# Mutating an antibody against a MerR family regulator

A proline in a short loop between two strands is the landmark of this site, with arginines on the strands to either side. It belongs to our target, a MerR family DNA-binding transcriptional regulator from Microbacteriaceae, possibly just one domain of it. The binder is an antibody Fv.

Target sequence: MELTHTSPDDVLVGVSEAAHLAQLSADTIRRYADTGKLASTRTPGNQRRFRKRDVLALIPAPALAEGAA

Starting antibody: VH: QVQLQESGPGLVKPSETLSLTCTVSGYSISGGYYWGWIRQPPGKGLEWIGSIDNRRNTYYNPSLKTRVTISVDTSKNQFSLKLSSVTAADTAVYYCARTGDGGPGGSSESLSDNDIWGQGTMVTVSS VL: QSALTQPPSASGSPGQSVTISCTGTSSEVGDSFDFSWYQQHPGKAPKLMIYEDDRRASGVPDRFSGSKSGNTASLTVSGLQAEDEADYYCSSDTSNFVEVFGGGTKLTVL

A model of the two together, with the target as the first chain:
Amino acid sequence: MELTHTSPDDVLVGVSEAAHLAQLSADTIRRYADTGKLASTRTPGNQRRFRKRDVLALIPAPALAEGAA
Amino acid sequence: QVQLQESGPGLVKPSETLSLTCTVSGYSISGGYYWGWIRQPPGKGLEWIGSIDNRRNTYYNPSLKTRVTISVDTSKNQFSLKLSSVTAADTAVYYCARTGDGGPGGSSESLSDNDIWGQGTMVTVSS
Amino acid sequence: QSALTQPPSASGSPGQSVTISCTGTSSEVGDSFDFSWYQQHPGKAPKLMIYEDDRRASGVPDRFSGSKSGNTASLTVSGLQAEDEADYYCSSDTSNFVEVFGGGTKLTVL
Repeated sequence: MELTHTSPDDVLVGVSEAAHLAQLSADTIRRYADTGKLASTRTPGNQRRFRKRDVLALIPAPALAEGAA
Repeated sequence: QVQLQESGPGLVKPSETLSLTCTVSGYSISGGYYWGWIRQPPGKGLEWIGSIDNRRNTYYNPSLKTRVTISVDTSKNQFSLKLSSVTAADTAVYYCARTGDGGPGGSSESLSDNDIWGQGTMVTVSS
Repeated sequence: QSALTQPPSASGSPGQSVTISCTGTSSEVGDSFDFSWYQQHPGKAPKLMIYEDDRRASGVPDRFSGSKSGNTASLTVSGLQAEDEADYYCSSDTSNFVEVFGGGTKLTVL
């Protein structure tokens, strides 16, 4: 699946920032892109881009928040 | 085997439009990738001009965008550069290139097989 | 003027290692986006060597390696050989898919 940058709400991030945000290694982010687990596109300069919201969705929701309700 | 070849006039007069064509063989230009133009003034560094994708979205260097048009002719398997209102500062070697990847998900294929450049063509802007 | 800064030259003797730096601004390039490196011999088109900071393109020898720390990318060429004498350009992209090249580094093999 190919991504486009068409909306102000579609913040795009590269591999290094995606790895930082998801608390994963850069190699894991690349593997997710290669296997289609994380939708990505490349720029004309051959760099991968991901939607920030898709990267943040890799982080599990905190279980403790459910107990506070 | 995929090959890209630049063609067009080697000499352009100031204030006129520079027009170059890149002929692609071994791959259908509508199949994917970015199709781009990069230039290099003699003895100087590389400057990206712009690219066009397989959906015909264009991406231009902001410093050039008011003068640049990149287009595709799928029937001839070519893409083109037009740069209007040229001056001596536009004298350079012009390269066409295919970049990016050819499909969704970015499979494990080597990126160097995807990144293909023409040999370059010298364009001189002279009165 | 480039948002990516490289030294204009670097040199080393055969068999030694040399590192070429590329520093971007934190507002447009740097630690938010990944870097590529291109090699260009005289009279020839650039060739992609490194992408995504540290991945070698196919056919590129192991003695070429890339790394990034903060907003500075580095290309290290170990086991320096005569054919490594070339110009080297770093590149990166902005969030709007605009490609930027560094000014280039001429590597001389002594």

Every structure and binding outcome here is a computer prediction, not a measurement. Numbering is sequential along each chain and follows no antibody scheme. Each mutant is made from, and compared with, the current lead, meaning the best design so far.

## Light-chain D31L

Light-chain D31, in CDR-L1, makes no stable contact with the target. With leucine there, predicted binding is essentially unchanged, and the starting design remains the current lead. Leucine finds no partner either, which probably explains the indifference.

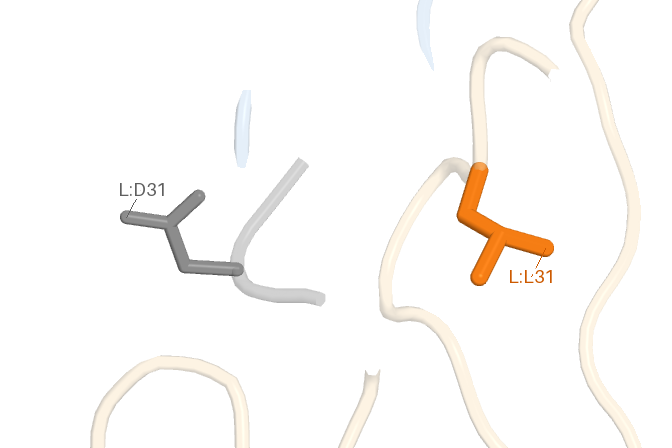
Light-chain D31L, with the old binder overlaid on the new pose and no target residue in range; close-ups show old side chains gray, new ones orange and target residues blue. Dashes in these pictures mark polar contacts in a single prediction; the text follows the consensus of the predictions, so the two can differ.

## Heavy-chain S110E

Heavy-chain S110, in CDR-H3, also lacks a lasting contact. The mutant ranks better and becomes the current lead. Glutamate gains no steady partner, and heavy-chain D115 loses its hydrogen bond to target N46, so the contacts do not explain the gain.

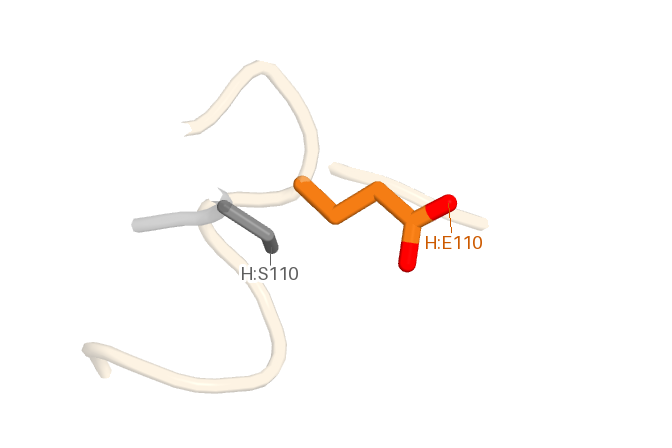
Heavy-chain S110E, with no target residue near enough to draw.

## Heavy-chain D101S

Heavy-chain D101, in CDR-H3, lies against target R42 and forms a salt bridge with it, while its backbone hydrogen-bonds to target N46. Predicted binding is improved, and the mutation is kept. Serine retains only the packing against R42. Perhaps the salt bridge does not repay the cost of stripping water from the aspartate.

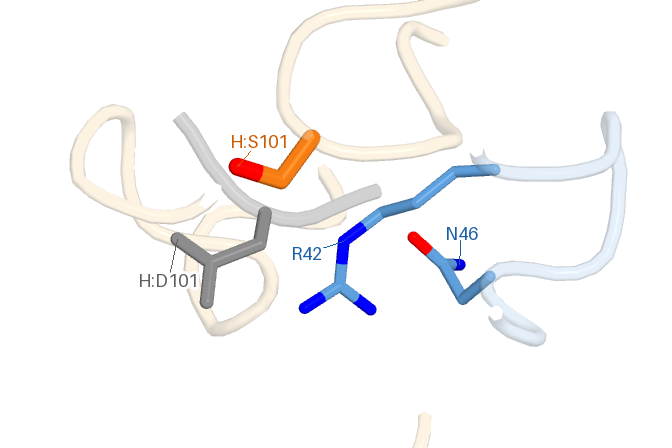
Heavy-chain D101S beside target R42 and N46.

## Light-chain D93V

Light-chain D93, in CDR-L3, rests on target T43 and hydrogen-bonds to it and to the G45 backbone. Its own backbone bonds to target R49. The mutant scores far below the current lead. Valine preserves the packing and the bond to R49, but its side chain cannot accept hydrogen bonds, which likely leaves the target loop's polar groups unsatisfied.

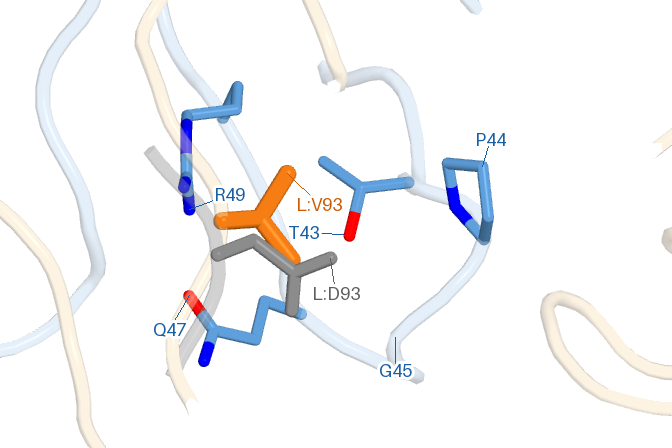
Light-chain D93V with target T43, P44, G45, Q47 and R49.

## Heavy-chain G100A with light-chain G30E and S32R

Heavy-chain G100, in CDR-H3, hydrogen-bonds through its backbone to target N46. In CDR-L1, light-chain G30 has no regular partner, and S32 only grazes target G14 and E17. This mutant ranks better, and all three mutations carry forward.

A100 keeps the backbone bond and E30 stays unengaged. Light-chain R32 lies along target V11, V13 and E17, hydrogen-bonds to the L12 backbone, and pairs backbone to backbone with G14. Arginine's reach is a plausible source of the gain, but no mutant isolates it.

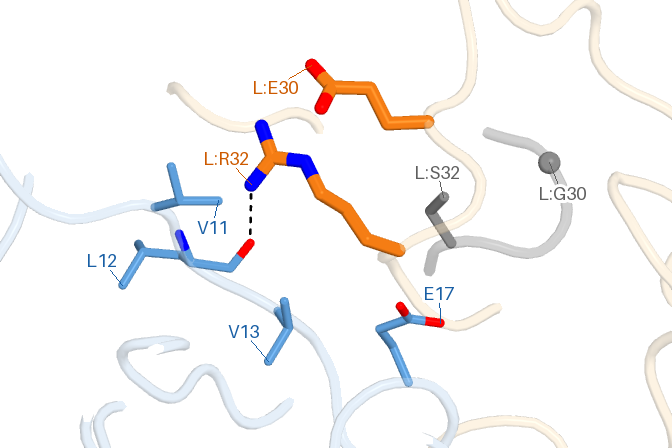
Light-chain S32R and G30E with target V11, L12, V13 and E17.

## Light-chain T94D

The backbone of light-chain T94, in CDR-L3, hydrogen-bonds to target R49. The mutant is predicted to bind far more weakly. Aspartate hardly reaches R49, and neighboring light-chain D93 loses its bond to target G45. Branched threonine may hold the loop in a shape that matters more than an added opposite charge.

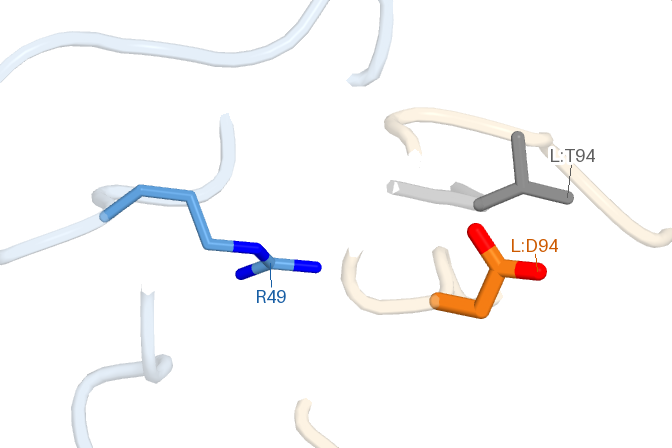
Light-chain T94D beside target R49.

## Light-chain F33Y

Light-chain F33, in CDR-L1, rests against target R49. With tyrosine, the design ranks far worse. The new ring leaves R49 and only brushes target S16, while light-chain R32 trades target V11 and G14 for new interactions with S16, E17 and H20. Accommodating the hydroxyl apparently rearranges the loop.

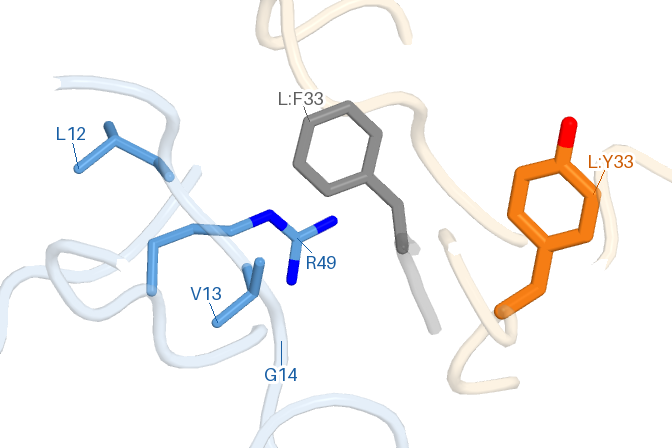
Light-chain F33Y with target L12, V13, G14 and R49.

## Light-chain F35E

Light-chain F35, also in CDR-L1, makes a backbone hydrogen bond to target Q47. Predicted binding is reduced. Glutamate loses that bond and scarcely meets Q47, suggesting that the aromatic side chain helps position the backbone.

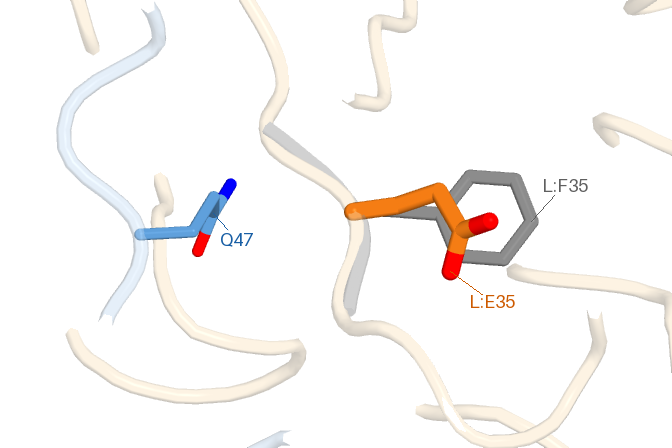
Light-chain F35E beside target Q47.

## Heavy-chain G106A with light-chain R32D and N96D

Heavy-chain G106, in CDR-H3, skims target A33, D34 and T35, and light-chain N96, in CDR-L3, skims target residue L3. Light-chain R32 engages target V11 through G14, plus E17. The combination scores far below the current lead.

D32 merely grazes target V15 and S16, and the other new residues make no stable contact. Replacing arginine with a short acid near target E17 is the likeliest cause, though the three effects cannot be separated.

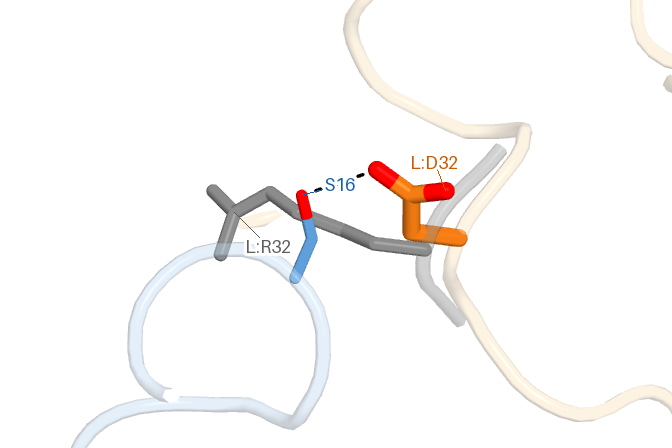
Light-chain R32D near target S16, with the old binder overlaid on the new pose.

## Light-chain F35K

Lysine now replaces light-chain F35, whose backbone bonds to target Q47. This mutant ranks far worse. The bond disappears again, and light-chain R32 loses its hold on target V11 and G14. Since both charges do harm, the loop probably needs the ring's hydrophobic bulk.

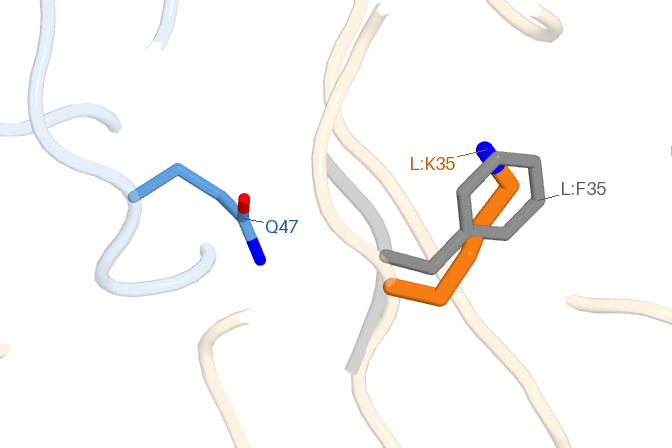
Light-chain F35K beside target Q47.

## Light-chain F33L

Here leucine replaces the light-chain F33 ring that lies on target R49. The mutant is predicted to bind more weakly. Like tyrosine, leucine gives up R49 for a glancing contact with target S16, and light-chain R32 loses target V11 and G14. The position seems to need a flat ring without a polar tip.

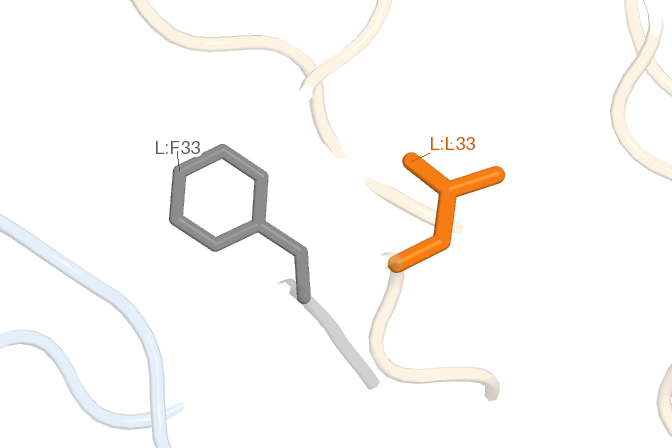
Light-chain F33L, with the old binder overlaid on the new pose and no target residue in range.

## Light-chain E52D

Light-chain E52, in CDR-L2, forms salt bridges with target R30 and R48, leans on V15, and makes backbone hydrogen bonds to R30 and Q47. Predicted binding is greatly reduced. Aspartate pairs with target R42 and R48 but loses R30, V15 and Q47. The charge is the same, so its shorter reach is probably responsible.

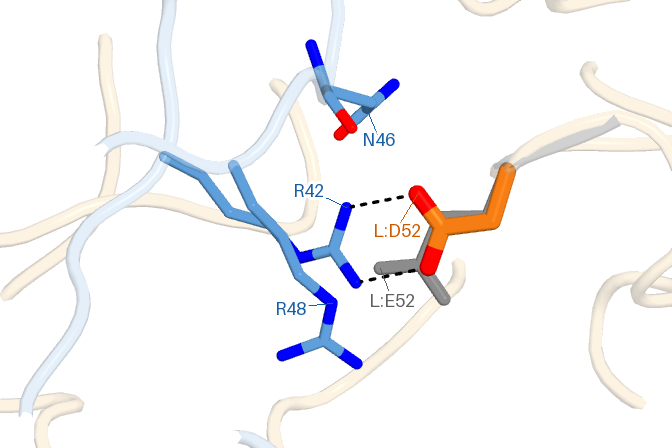
Light-chain E52D with target R42, N46 and R48, the old binder overlaid on the new pose.

## Heavy-chain Y34H and S107R

Heavy-chain Y34, in CDR-H1, covers target R42, T43 and P44 and hydrogen-bonds to the R42 backbone. Heavy-chain S107, in CDR-H3, brushes target D34. The pair ranks far worse.

Histidine keeps everything except the packing against R42, and R107 still only brushes D34. Light-chain F33 also loses target R49. The smaller ring, added positive charge near an arginine-rich site, or both could be responsible.

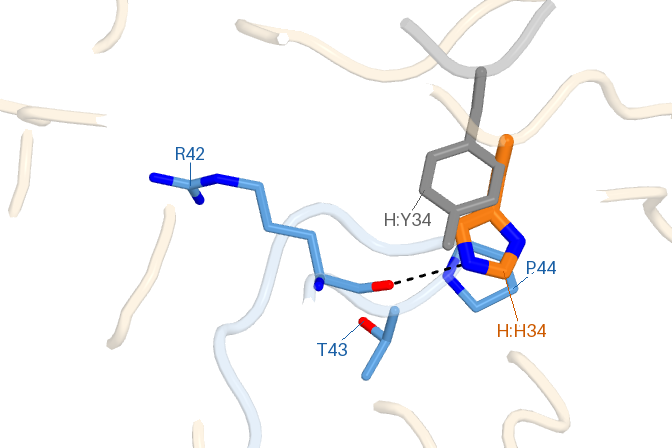
Heavy-chain Y34H with target R42, T43 and P44.

## Light-chain E52Q

Glutamine keeps the length of light-chain E52 while removing the charge that pairs with target R30 and R48. The mutant scores far below the current lead. Both salt bridges vanish, leaving faint contacts with target R30, N46, Q47 and R48. Together with E52D, this implies that length and charge both matter.

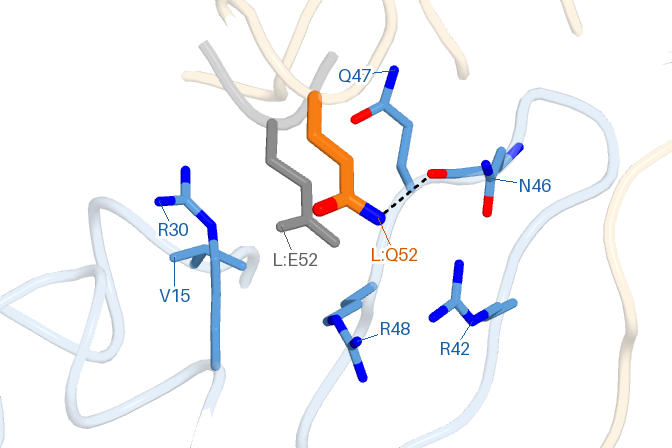
Light-chain E52Q with target V15, R30, R42, N46, Q47 and R48.

## Heavy-chain R55F and D113S

Neither heavy-chain R55, in CDR-H2, nor D113, in CDR-H3, contacts the target consistently. Predicted binding is sharply reduced. The replacements make no steady contacts either, yet heavy-chain A100 and light-chain R32 lose backbone hydrogen bonds. An indirect effect on loop shape is possible, but the cause is unclear.

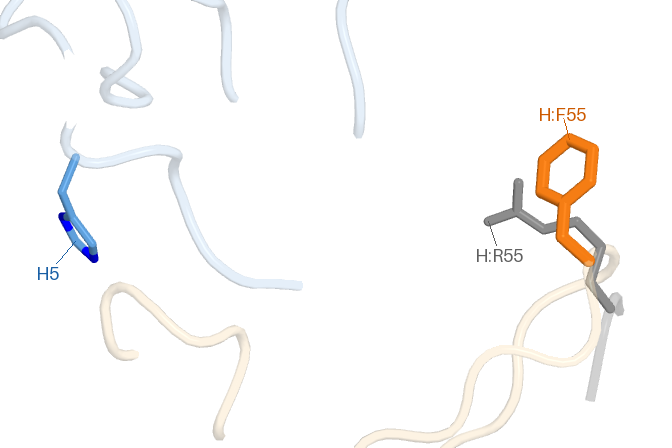
Heavy-chain R55F near target H5.

## Heavy-chain G106A with light-chain R55K

Heavy-chain G106 skims target A33 through T35. Light-chain R55, in CDR-L2, rests on target R30, placing its positive charge close to both R30 and R48. The mutant is predicted to bind more tightly and becomes the current lead.

Lysine keeps the packing without the close approach of like charges, while A106 grazes target R42. Elsewhere, heavy-chain R55 gains a salt bridge to target E2, heavy-chain S101 a backbone bond to target N46, and heavy-chain S108 packing against target D34. Reduced repulsion and a shifted CDR-H3 may both contribute, as neither mutation is tested alone.

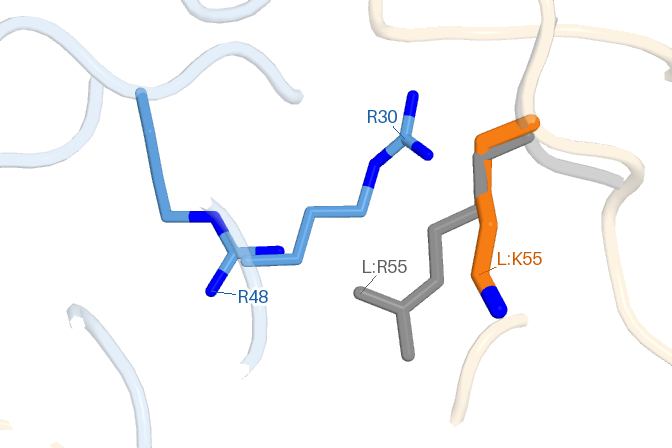
Light-chain R55K beside target R30 and R48.

## The final design

This last lead is the best overall and ranks far better than the start, with a confidently predicted interface. It carries heavy-chain G100A, D101S, G106A and S110E, and light-chain G30E, S32R and R55K.

Final antibody: VH: QVQLQESGPGLVKPSETLSLTCTVSGYSISGGYYWGWIRQPPGKGLEWIGSIDNRRNTYYNPSLKTRVTISVDTSKNQFSLKLSSVTAADTAVYYCARTASGGPGASSEELSDNDIWGQGTMVTVSS VL: QSALTQPPSASGSPGQSVTISCTGTSSEVEDRFDFSWYQQHPGKAPKLMIYEDDKRASGVPDRFSGSKSGNTASLTVSGLQAEDEADYYCSSDTSNFVEVFGGGTKLTVL

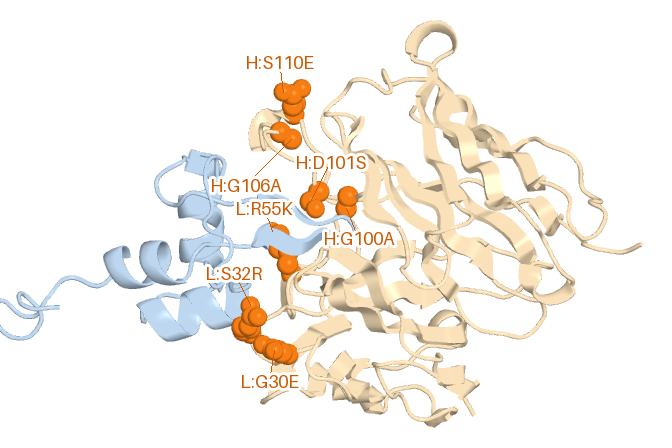
The final complex, with the target pale blue, the binder pale orange and side chains that differ from the start as orange spheres.

## What this target wants

The predictions favor precisely placed acids: light-chain E52 for target R30 and R48, and light-chain D93 for target T43 and G45. They also favor phenylalanine at light-chain 33 and 35 and threonine at 94, supporting contacts with target R49 and Q47.

The best design surrounds target P44 with aromatics, including heavy-chain Y34 and light-chain F97. It lays light-chain R32 along target V11 to G14 and sets light-chain K55 beside target R30, although the evidence for Y34, R32 and K55 comes from combined mutations. In CDR-H3, heavy-chain S101 and E110 are preferred for less evident reasons.

The predictions argue against shortening or neutralizing light-chain E52, making D93 hydrophobic, or putting a charge at light-chain 35. Even on this arginine-rich surface, an added acid is not automatically favored, and seemingly conservative substitutions can carry large predicted costs.